Biochemist: The target is a DUF1987 domain-containing protein from an unclassified Pseudomonas: MENFYIEATATSPEVDFRFDQNLLAMKGESYPENAAAFYAPIVQQLREYLGSREDAQITANIALAYFNSSSTKMLFSIFDALDQAAQMGNRVEVNWYHDEEDETIFEFGEELKADFTAIIFNDHAIAS

The starting antibody Fv, numbered sequentially along each chain: VH: QVQLVQSGAEVKKPGASVKVSCKASGYTFTDSWMHWVRQAPGQRPEWMGWINPFSGKAKYSQKFQDRVNLTRDTSASTVFMELINLRFEDTAIYYCIRGKDIDPWGQGTLVTVSS VL: EIVLTQSPLSLPVTLGQPASISCRSSQDKADSDGYIIRNWFQQRPGQSPRRLIYKESNRSSGVPDRFSGSGSGTDFTLRISRVEAEDIGVYYCMQLQKGPLTFGQGTRLEIK

Predicted starting complex, target first:
């Protein structure tokens, strides 16, 4: 399947899924006007990719400086897909990046880590 | 209220085939793969395979791989398990199980193979 | 191939007394090359299995707090602090690793 790219906007993150390298990335800010519409093709592409992989080593780099509550629902869907792929035999490593002073993003990362235990979750606090 | 509702009991002769359906509700059907197990009388559950309903990809246990086929109909939120060339030892209750959290199980479908 | 061995296979218990069921996996949790899920299921007579404990120690919704689970290494255990009449049935341990589900032989719990 072809690599999948969405350019960042002021309200939505860059999405850079390099399926040929098993490298997934999201960065920027996420408060799109319609989170379900923005994330639907992302989740669809992700689930198709993950369903085609066995014994793969997959890396996801997530660097969201801000996200609203409607985006958090969509992030749970993304992490659920990653977690299921890990349970089925892939090695799935997630790098979660946040400003070291952003307690809210850190705490949400801890919630994801607690709910999705099959992935390898790495927290990265970045000096501002 | 995630539910898995299976088709009714079946009686088959040796050499026939059976197709059991499992209809999902209460969650997005394509978000979770589905396991199939069977339980012969007095025996432990035995894993037969799984299907990813998003892609349609399936994986089977070595014991069943030549006789079992898992398919899905996404428009009906339904997974199907077909077992061919039935034998007397295939008499069992067949269950679908949602892969996410390994919960819930369907109510079970008794398949009886008798002459 | 992963094998789960339950002990005991038959467990007669007096009402109100504790019960303990152990499961041993041929795969050490620390030596696995992937994440392992270990669950406990209850099967009452004539019913489908019901998940009691997931990920070794978490109770499913609606499961009484007299049920608990624990585990380390190759072994994991289901405990019932006070057996009640409704607990009669067969208890199965299960392990998931890389897709397949493996079940123990079952432990039949009966009231003496």
């Amino acid at each position: 399947m072809e690599n999948f790219y969405i350019e960042a906007t002021a309200t939505s993150p860059e999405v850079d899924f390099r399926f040929d390298q098993n490298l997934l990335a999201m960065k920027g800010e996420s408060y799109p006007e319609n989170a379900a519409a923005f994330y639907a093709p992302i989740v669809q592409q992700l689930r198709e990719y993950l369903g085609s992989r066995e014994d793969a080593q997959i890396t996801a780099n997530i660097a969201l400086a801000y996200f609203n509550s409607s985006s958090t629902k969509m992030l749970f869907s993304i992490f659920d897909a990653l977690d299921q792929a890990a349970q089925m035999g892939n090695r799935v490593e997630v790098n979660w990046y946040h400003d070291e002073e952003d307690e809210t993003i850190f705490e949400f990362g801890e919630e994801l880590k607690a709910d999705f235990t099959a992935i390898i979750f790495n927290d990265h606090a970045i000096a501002s | 209220q995630v539910q898995l509702v299976q088709s009714g009991a079946e009686v088959k002769k040796p050499g026939a085939s059976v197709k059991v359906s499992c209809k999902a509700s209460g969650y997005t059907f394509t978000d979770s793969w589905m396991h199939w197990v069977r339980q012969a009388p007095g025996q432990r559950p035995e894993w037969m395979g799984w299907i990813n309903p998003f892609s349609g990809k399936a994986k089977y246990s070595q014991k069943f791989q030549d006789r079992v086929n898992l398919t899905r109909d996404t428009s009906a939120s339904t997974v199907f398990m077909e077992l061919i060339n039935l034998r007397f030892e295939d008499t069992a209750i067949y269950y679908c199980i949602r892969g996410k959290d390994i919960d819930p199980w369907g109510q079970g479908t008794l398949v009886t193979v008798s002459s | 191939e992963i094998v789960l061995t339950q002990s005991p296979l038959s467990l007669p218990v007096t009402l109100g007394q504790p019960a303990s069921i152990s499961c041993r996996s041929s795969q050490d949790k620390a030596d696995s090359d992937g994440y392992i899920i270990r669950n406990w299921f209850q099967q009452r007579p004539g019913q489908s299995p019901r998940r009691l404990i997931y990920k070794e120690s978490n109770r499913s919704s609606g499961v009484p707090d007299r049920f608990s689970g624990s585990g380390s290494g190759t072994d994991f255990t289901l405990r019932i602090s006070r057996v009640e009449a409704e607990d009669i049935g067969v208890y199965y341990c299960m392990q998931l690793q890389k897709g397949p589900l493996t079940f123990g032989q079952g432990t039949r719990l009966e009231i003496k």

Structural biologist: All structures and binding outcomes here are computed predictions, not measurements.

Biochemist: The first trial is VH K57→T/VL Y35→R. The lysine forms a salt bridge with target E54, and the tyrosine rests against target A118. Would dropping this variant mean missing a better binder?

Structural biologist: No, predicted binding is about the same, so the starting design remains the incumbent. VH T57 only grazes target G51, while VL R35 hydrogen-bonds to the backbone of target N90. Gains and losses may cancel.

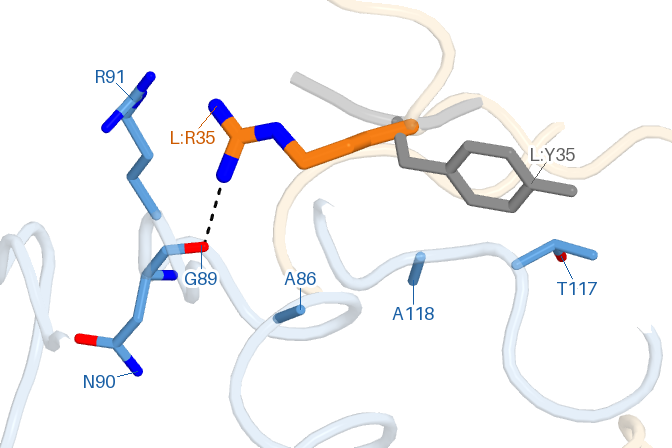
VL Y35→R near target N90 and A118, with the old side chain gray, the new one orange and target residues blue. Here and below, any dashes link polar atoms that lie close in one sampled model; the text follows the consensus of the predictions, so the two can differ.

Biochemist: VH F54, in CDR-H2, lies against target Q44, R47 and E48. Does VH F54→Y strengthen or weaken binding?

Structural biologist: It's predicted to weaken it. Tyrosine touches the same residues, so the contacts don't explain the decline. Perhaps its hydroxyl sheds water without finding a partner.

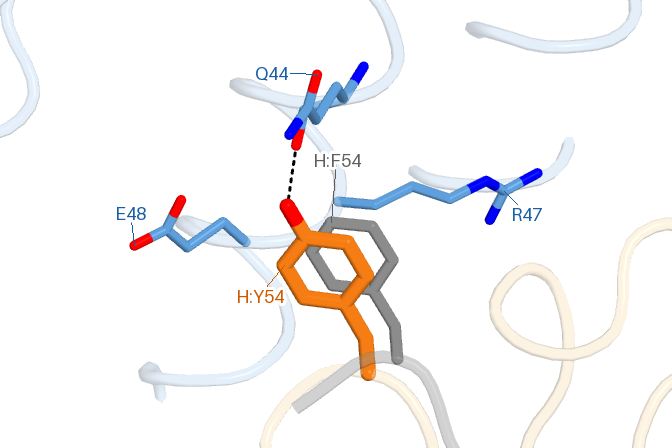
VH F54→Y beside target Q44, R47 and E48.

Biochemist: VH F54→G/VH K100→R replaces that ring and a CDR-H3 lysine salt-bridged to target D80. Is binding better, or not?

Structural biologist: It's predicted to be far worse, with no reliable docking. Arginine keeps the charge, so I suspect the missing ring, but the swaps aren't separated.

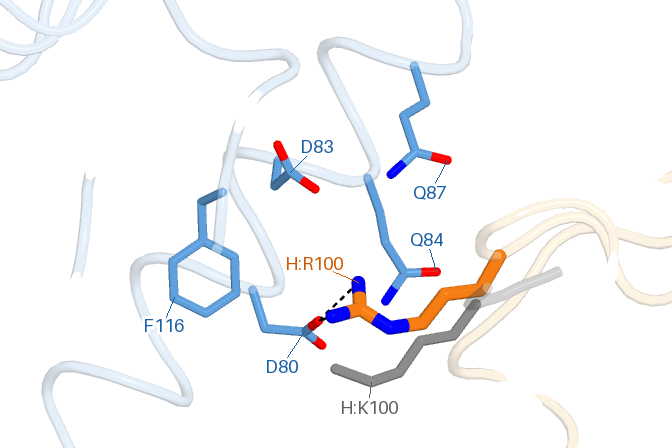
VH K100→R near target D80, D83 and Q84.

Biochemist: VH W33, in CDR-H1, presses on target Q84 and M88. Claim: VH W33→Y binds better than the incumbent. Agree?

Structural biologist: Agree, it's predicted to, and it becomes the incumbent. Tyrosine keeps that packing and adds a backbone hydrogen bond with target Q84, while VH K59 gains a salt bridge to target E54. The smaller ring may let the loops settle against the helix.

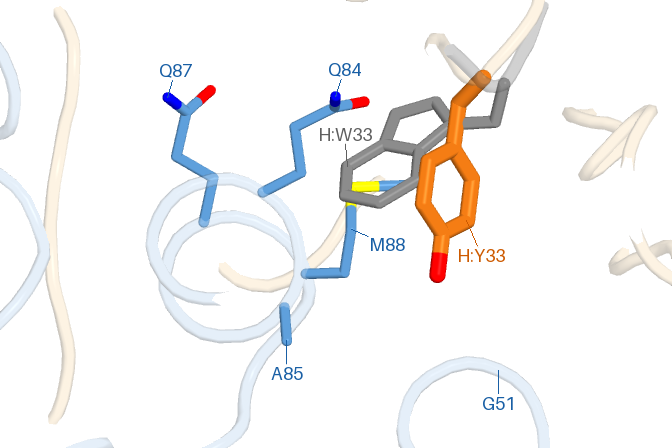
VH W33→Y beside target Q84 and M88.

Biochemist: VH S32 brushes target Q84, and VL L96 sits against target Q87. Does VH S32→D/VL L96→F weaken the interaction?

Structural biologist: Yes, severely, in the prediction, and no trustworthy pose emerges. Either the added charge or the bulkier ring could be responsible.

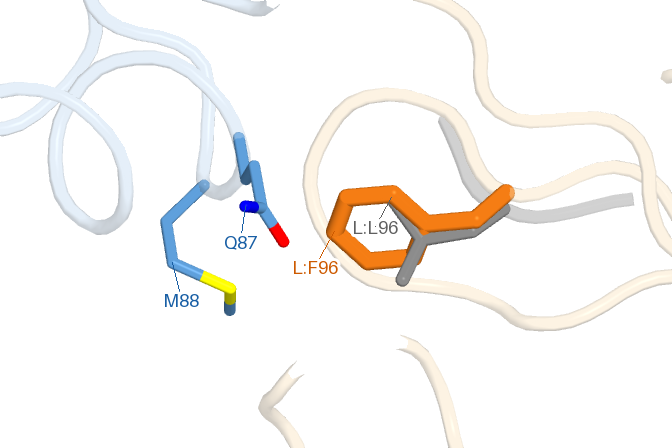
VL L96→F near target Q87 and M88.

Biochemist: VL Y35→I/VL L96→S changes that leucine and a tyrosine now lying on target Q87, T117 and A118, with a hydrogen bond to T117. Keep or toss?

Structural biologist: Toss; modelled binding falls sharply. VL I35 reaches only target A118, and VL S96 has no lasting contact. The pose shifts: VL K55 trades target T117 for the backbone of target D115, and VH D31 and F54 lose contacts with target R47. The larger side chains probably help orient the whole Fv.

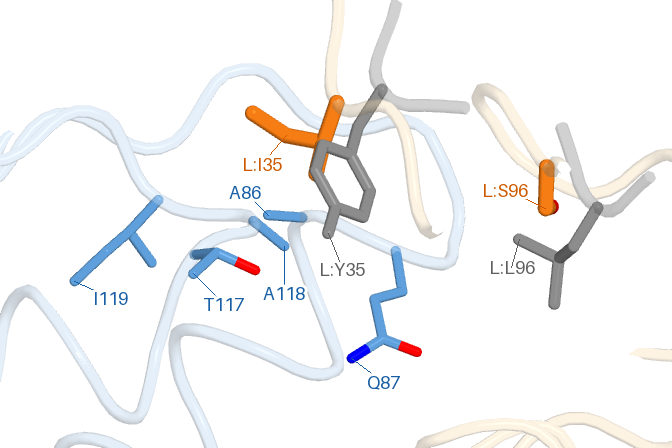
VL Y35→I/VL L96→S near target Q87, T117 and A118.

Biochemist: VH S32→G/VH Y33→I replaces the serine skimming target Q84 and the ring on target Q84 and M88. Would I miss a better binder by skipping it?

Structural biologist: No, predicted binding is much poorer, and the placement is uncertain. Isoleucine may not replace a flat aromatic face, or glycine may loosen the loop.

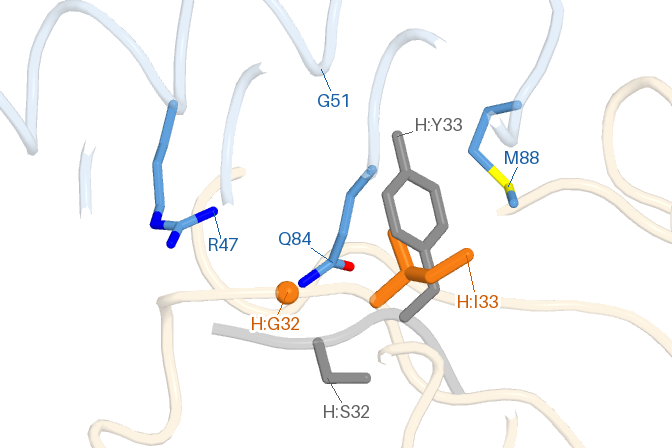
VH S32→G/VH Y33→I near target Q84 and M88.

Biochemist: VL G99, in CDR-L3, makes glancing contact with target Q87 and M88. Stronger or weaker with VL G99→V?

Structural biologist: Far weaker, the prediction says, with no dependable pose. The loop may pass too close to the target to fit a branched side chain.

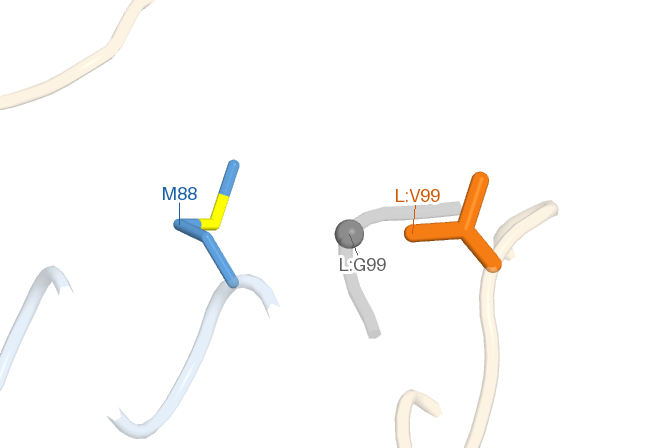
VL G99→V near target M88, laid onto the earlier design's pose.

Biochemist: VH Y33→R/VL Y35→D replaces the tyrosines on target Q84 and M88, and on target Q87, T117 and A118. Is binding better?

Structural biologist: No, it's computed to be far worse, and the complex can't be placed reliably. Both swaps put charge against uncharged partners, though VL position 35 accepted arginine in the first trial. I can't apportion the blame.

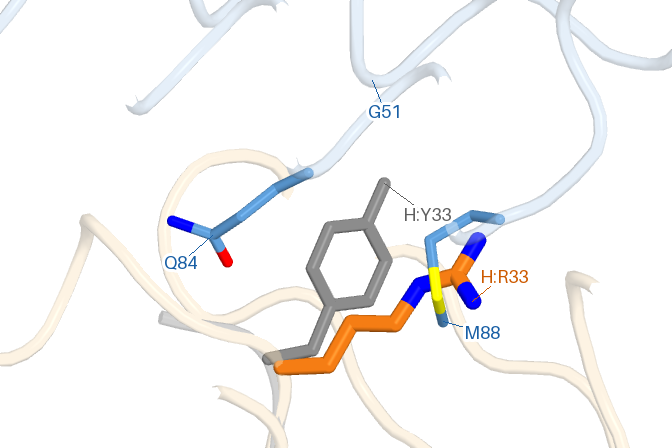
VH Y33→R near target Q84 and M88, laid onto the earlier design's pose.

Biochemist: VL L96 contacts target Q87, while VL K98 lies on target G89 and pairs with target D55. Claim: VL L96→M/VL K98→T beats the incumbent.

Structural biologist: Disagree; predicted binding drops steeply. The new residues still touch target Q87 and G89, but the salt bridge goes. VL Y35 also lets go of target Q87 and T117, and VL K55 gains a hydrogen bond to target D115's backbone. The lysine at VL 98 may have steadied this side, though methionine could contribute to the loss.

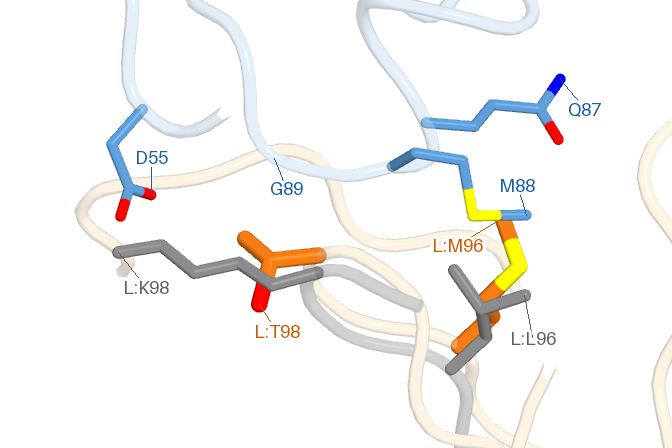
VL L96→M/VL K98→T near target D55, Q87 and G89.

Biochemist: VH F54→D/VH K100→Y replaces the ring on target Q44, R47 and E48 and the lysine paired with target D80. Does that weaken the interaction?

Structural biologist: Yes, greatly, according to the model, which finds no convincing pose. Aspartate offers little packing and may repel target E48, while tyrosine can't form a salt bridge. Either could matter.

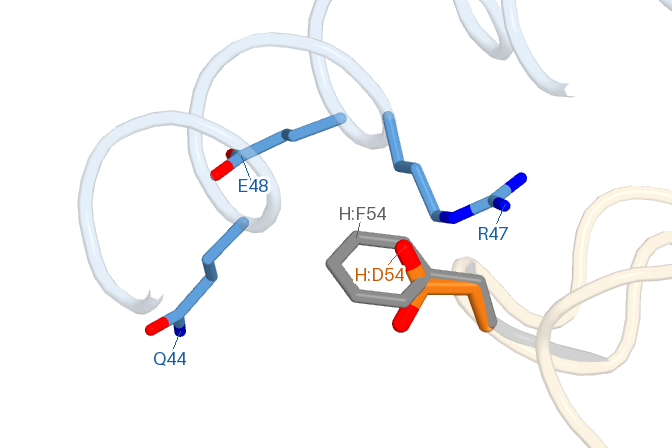
VH F54→D near target Q44, R47 and E48, laid onto the earlier design's pose.

Biochemist: VL G99→A adds a methyl to the glycine grazing target Q87 and M88. Keep or toss?

Structural biologist: Toss; expected binding is far worse, and the docking is unreliable. Together with valine, that suggests either no room for a side chain or a backbone shape that needs glycine.

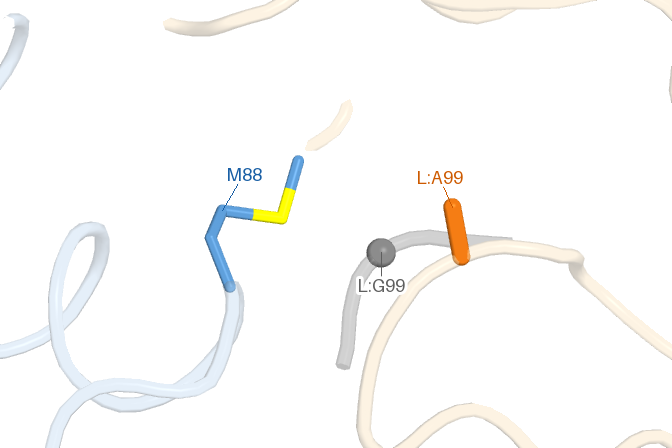
VL G99→A near target M88.

Biochemist: In VH K57→R/VL P100→R, the lysine pairs with target E54 and the proline has no stable target contact. Would dropping this one cost me a better binder?

Structural biologist: Yes, predicted binding improves greatly, making it the incumbent. VH R57 hydrogen-bonds to the backbone of target G51, in place of the salt bridge. VL R100 stays off the target, and VL Y35 loses its packing on target Q87. Arginine's reach may suit the helix end, or removing proline may relax CDR-L3; neither swap is isolated.

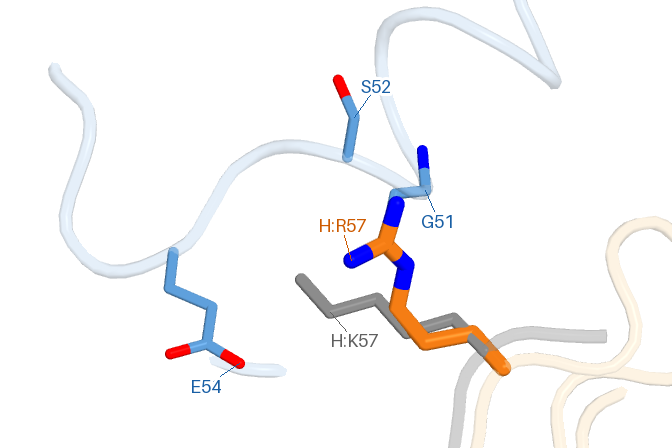
VH K57→R near target G51, S52 and E54.

Biochemist: Neither VH S55 nor VH G99 consistently touches the target. Does VH S55→N/VH G99→N strengthen or weaken binding?

Structural biologist: It's predicted to strengthen it, and both swaps join the incumbent. VH N55 hydrogen-bonds to the backbone of target G51. VH N99 hydrogen-bonds to target Q87 and nestles against target M88. The amides seem to reach partners the smaller residues couldn't, though their shares are unknown.

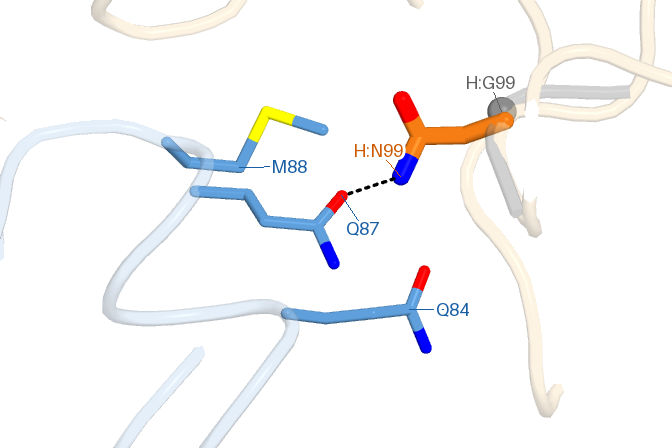
VH G99→N beside target Q84, Q87 and M88.

Biochemist: VL D31 makes no regular contact, while VL Y35 covers target T117 and A118 and hydrogen-bonds to T117. Is binding better after VL D31→K/VL Y35→F?

Structural biologist: No, it's about unchanged in the prediction, so the incumbent stays. VL K31 doesn't engage the target either, and VL F35 keeps the packing without the hydrogen bond. The hydroxyl looks dispensable, unless the lysine compensates.

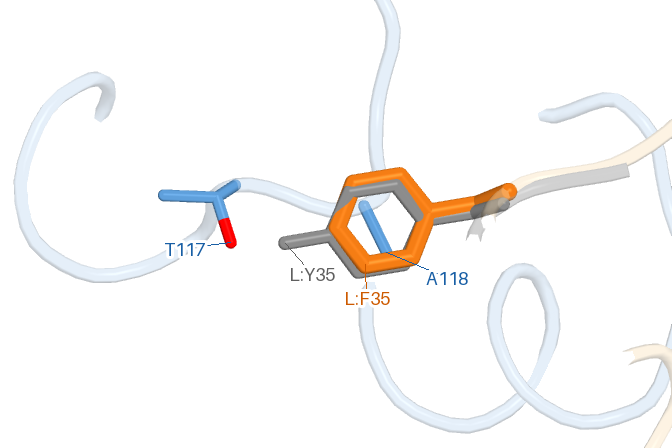
VL Y35→F beside target T117 and A118.

Biochemist: VL Y35→W/VL G99→Q changes that same tyrosine and the glycine, which now shares a backbone-to-backbone hydrogen bond with target Q87. Claim: this binds better.

Structural biologist: Disagree; it's predicted to bind far worse. VL W35 keeps the tyrosine's contacts and adds target Q87, and VL Q99 packs against target M88 and hydrogen-bonds to its backbone. But VL I37 and L96 lose target Q87, and VL K55 loses target T117. Given the alanine and valine results, I suspect the loss of glycine, without clearing tryptophan.

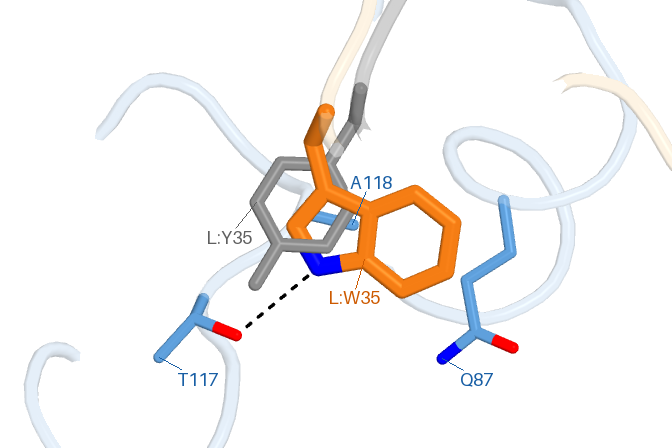
VL Y35→W beside target Q87, T117 and A118.

Biochemist: Which design comes out best?

Structural biologist: The one carrying VH W33→Y/VH S55→N/VH K57→R/VH G99→N/VL P100→R. It has a confidently modelled interface and is predicted to bind far better than the start: VH: QVQLVQSGAEVKKPGASVKVSCKASGYTFTDSYMHWVRQAPGQRPEWMGWINPFNGRAKYSQKFQDRVNLTRDTSASTVFMELINLRFEDTAIYYCIRNKDIDPWGQGTLVTVSS VL: EIVLTQSPLSLPVTLGQPASISCRSSQDKADSDGYIIRNWFQQRPGQSPRRLIYKESNRSSGVPDRFSGSGSGTDFTLRISRVEAEDIGVYYCMQLQKGRLTFGQGTRLEIK

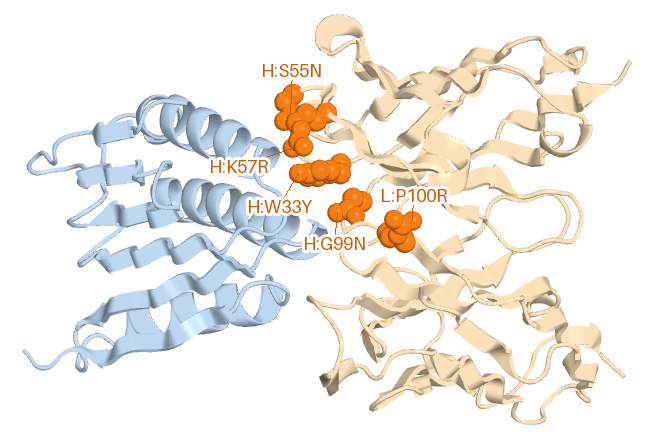
The final complex, with the target pale blue, the binder pale orange and side chains that differ from the start as orange spheres.

Biochemist: So what does this target want?

Structural biologist: The predictions favor close packing and hydrogen bonds around target Q84, Q87 and M88, from tyrosine at VH 33, tryptophan at VH 50, asparagine at VH 99, and aliphatic VL I37 and L96. On the other helix, they favor phenylalanine at VH 54, VH D31 paired with target R47, and donors such as VH N55 and R57 for target G51's backbone.

Positive side chains meet the target's acids: VH R57 and K59 at E54, VH K100 at D80, and VL K98 at D55. VL 35 accepts tyrosine or phenylalanine over target T117 and A118, with VL K55 hydrogen-bonding to T117.

Above all, the predictions argue against replacing VL G99, and also against tyrosine at VH 54. Removing the rings at VH 33 or 54, or replacing VL L96, VL K98 or VH K100, looks risky too, though that evidence comes only from paired swaps.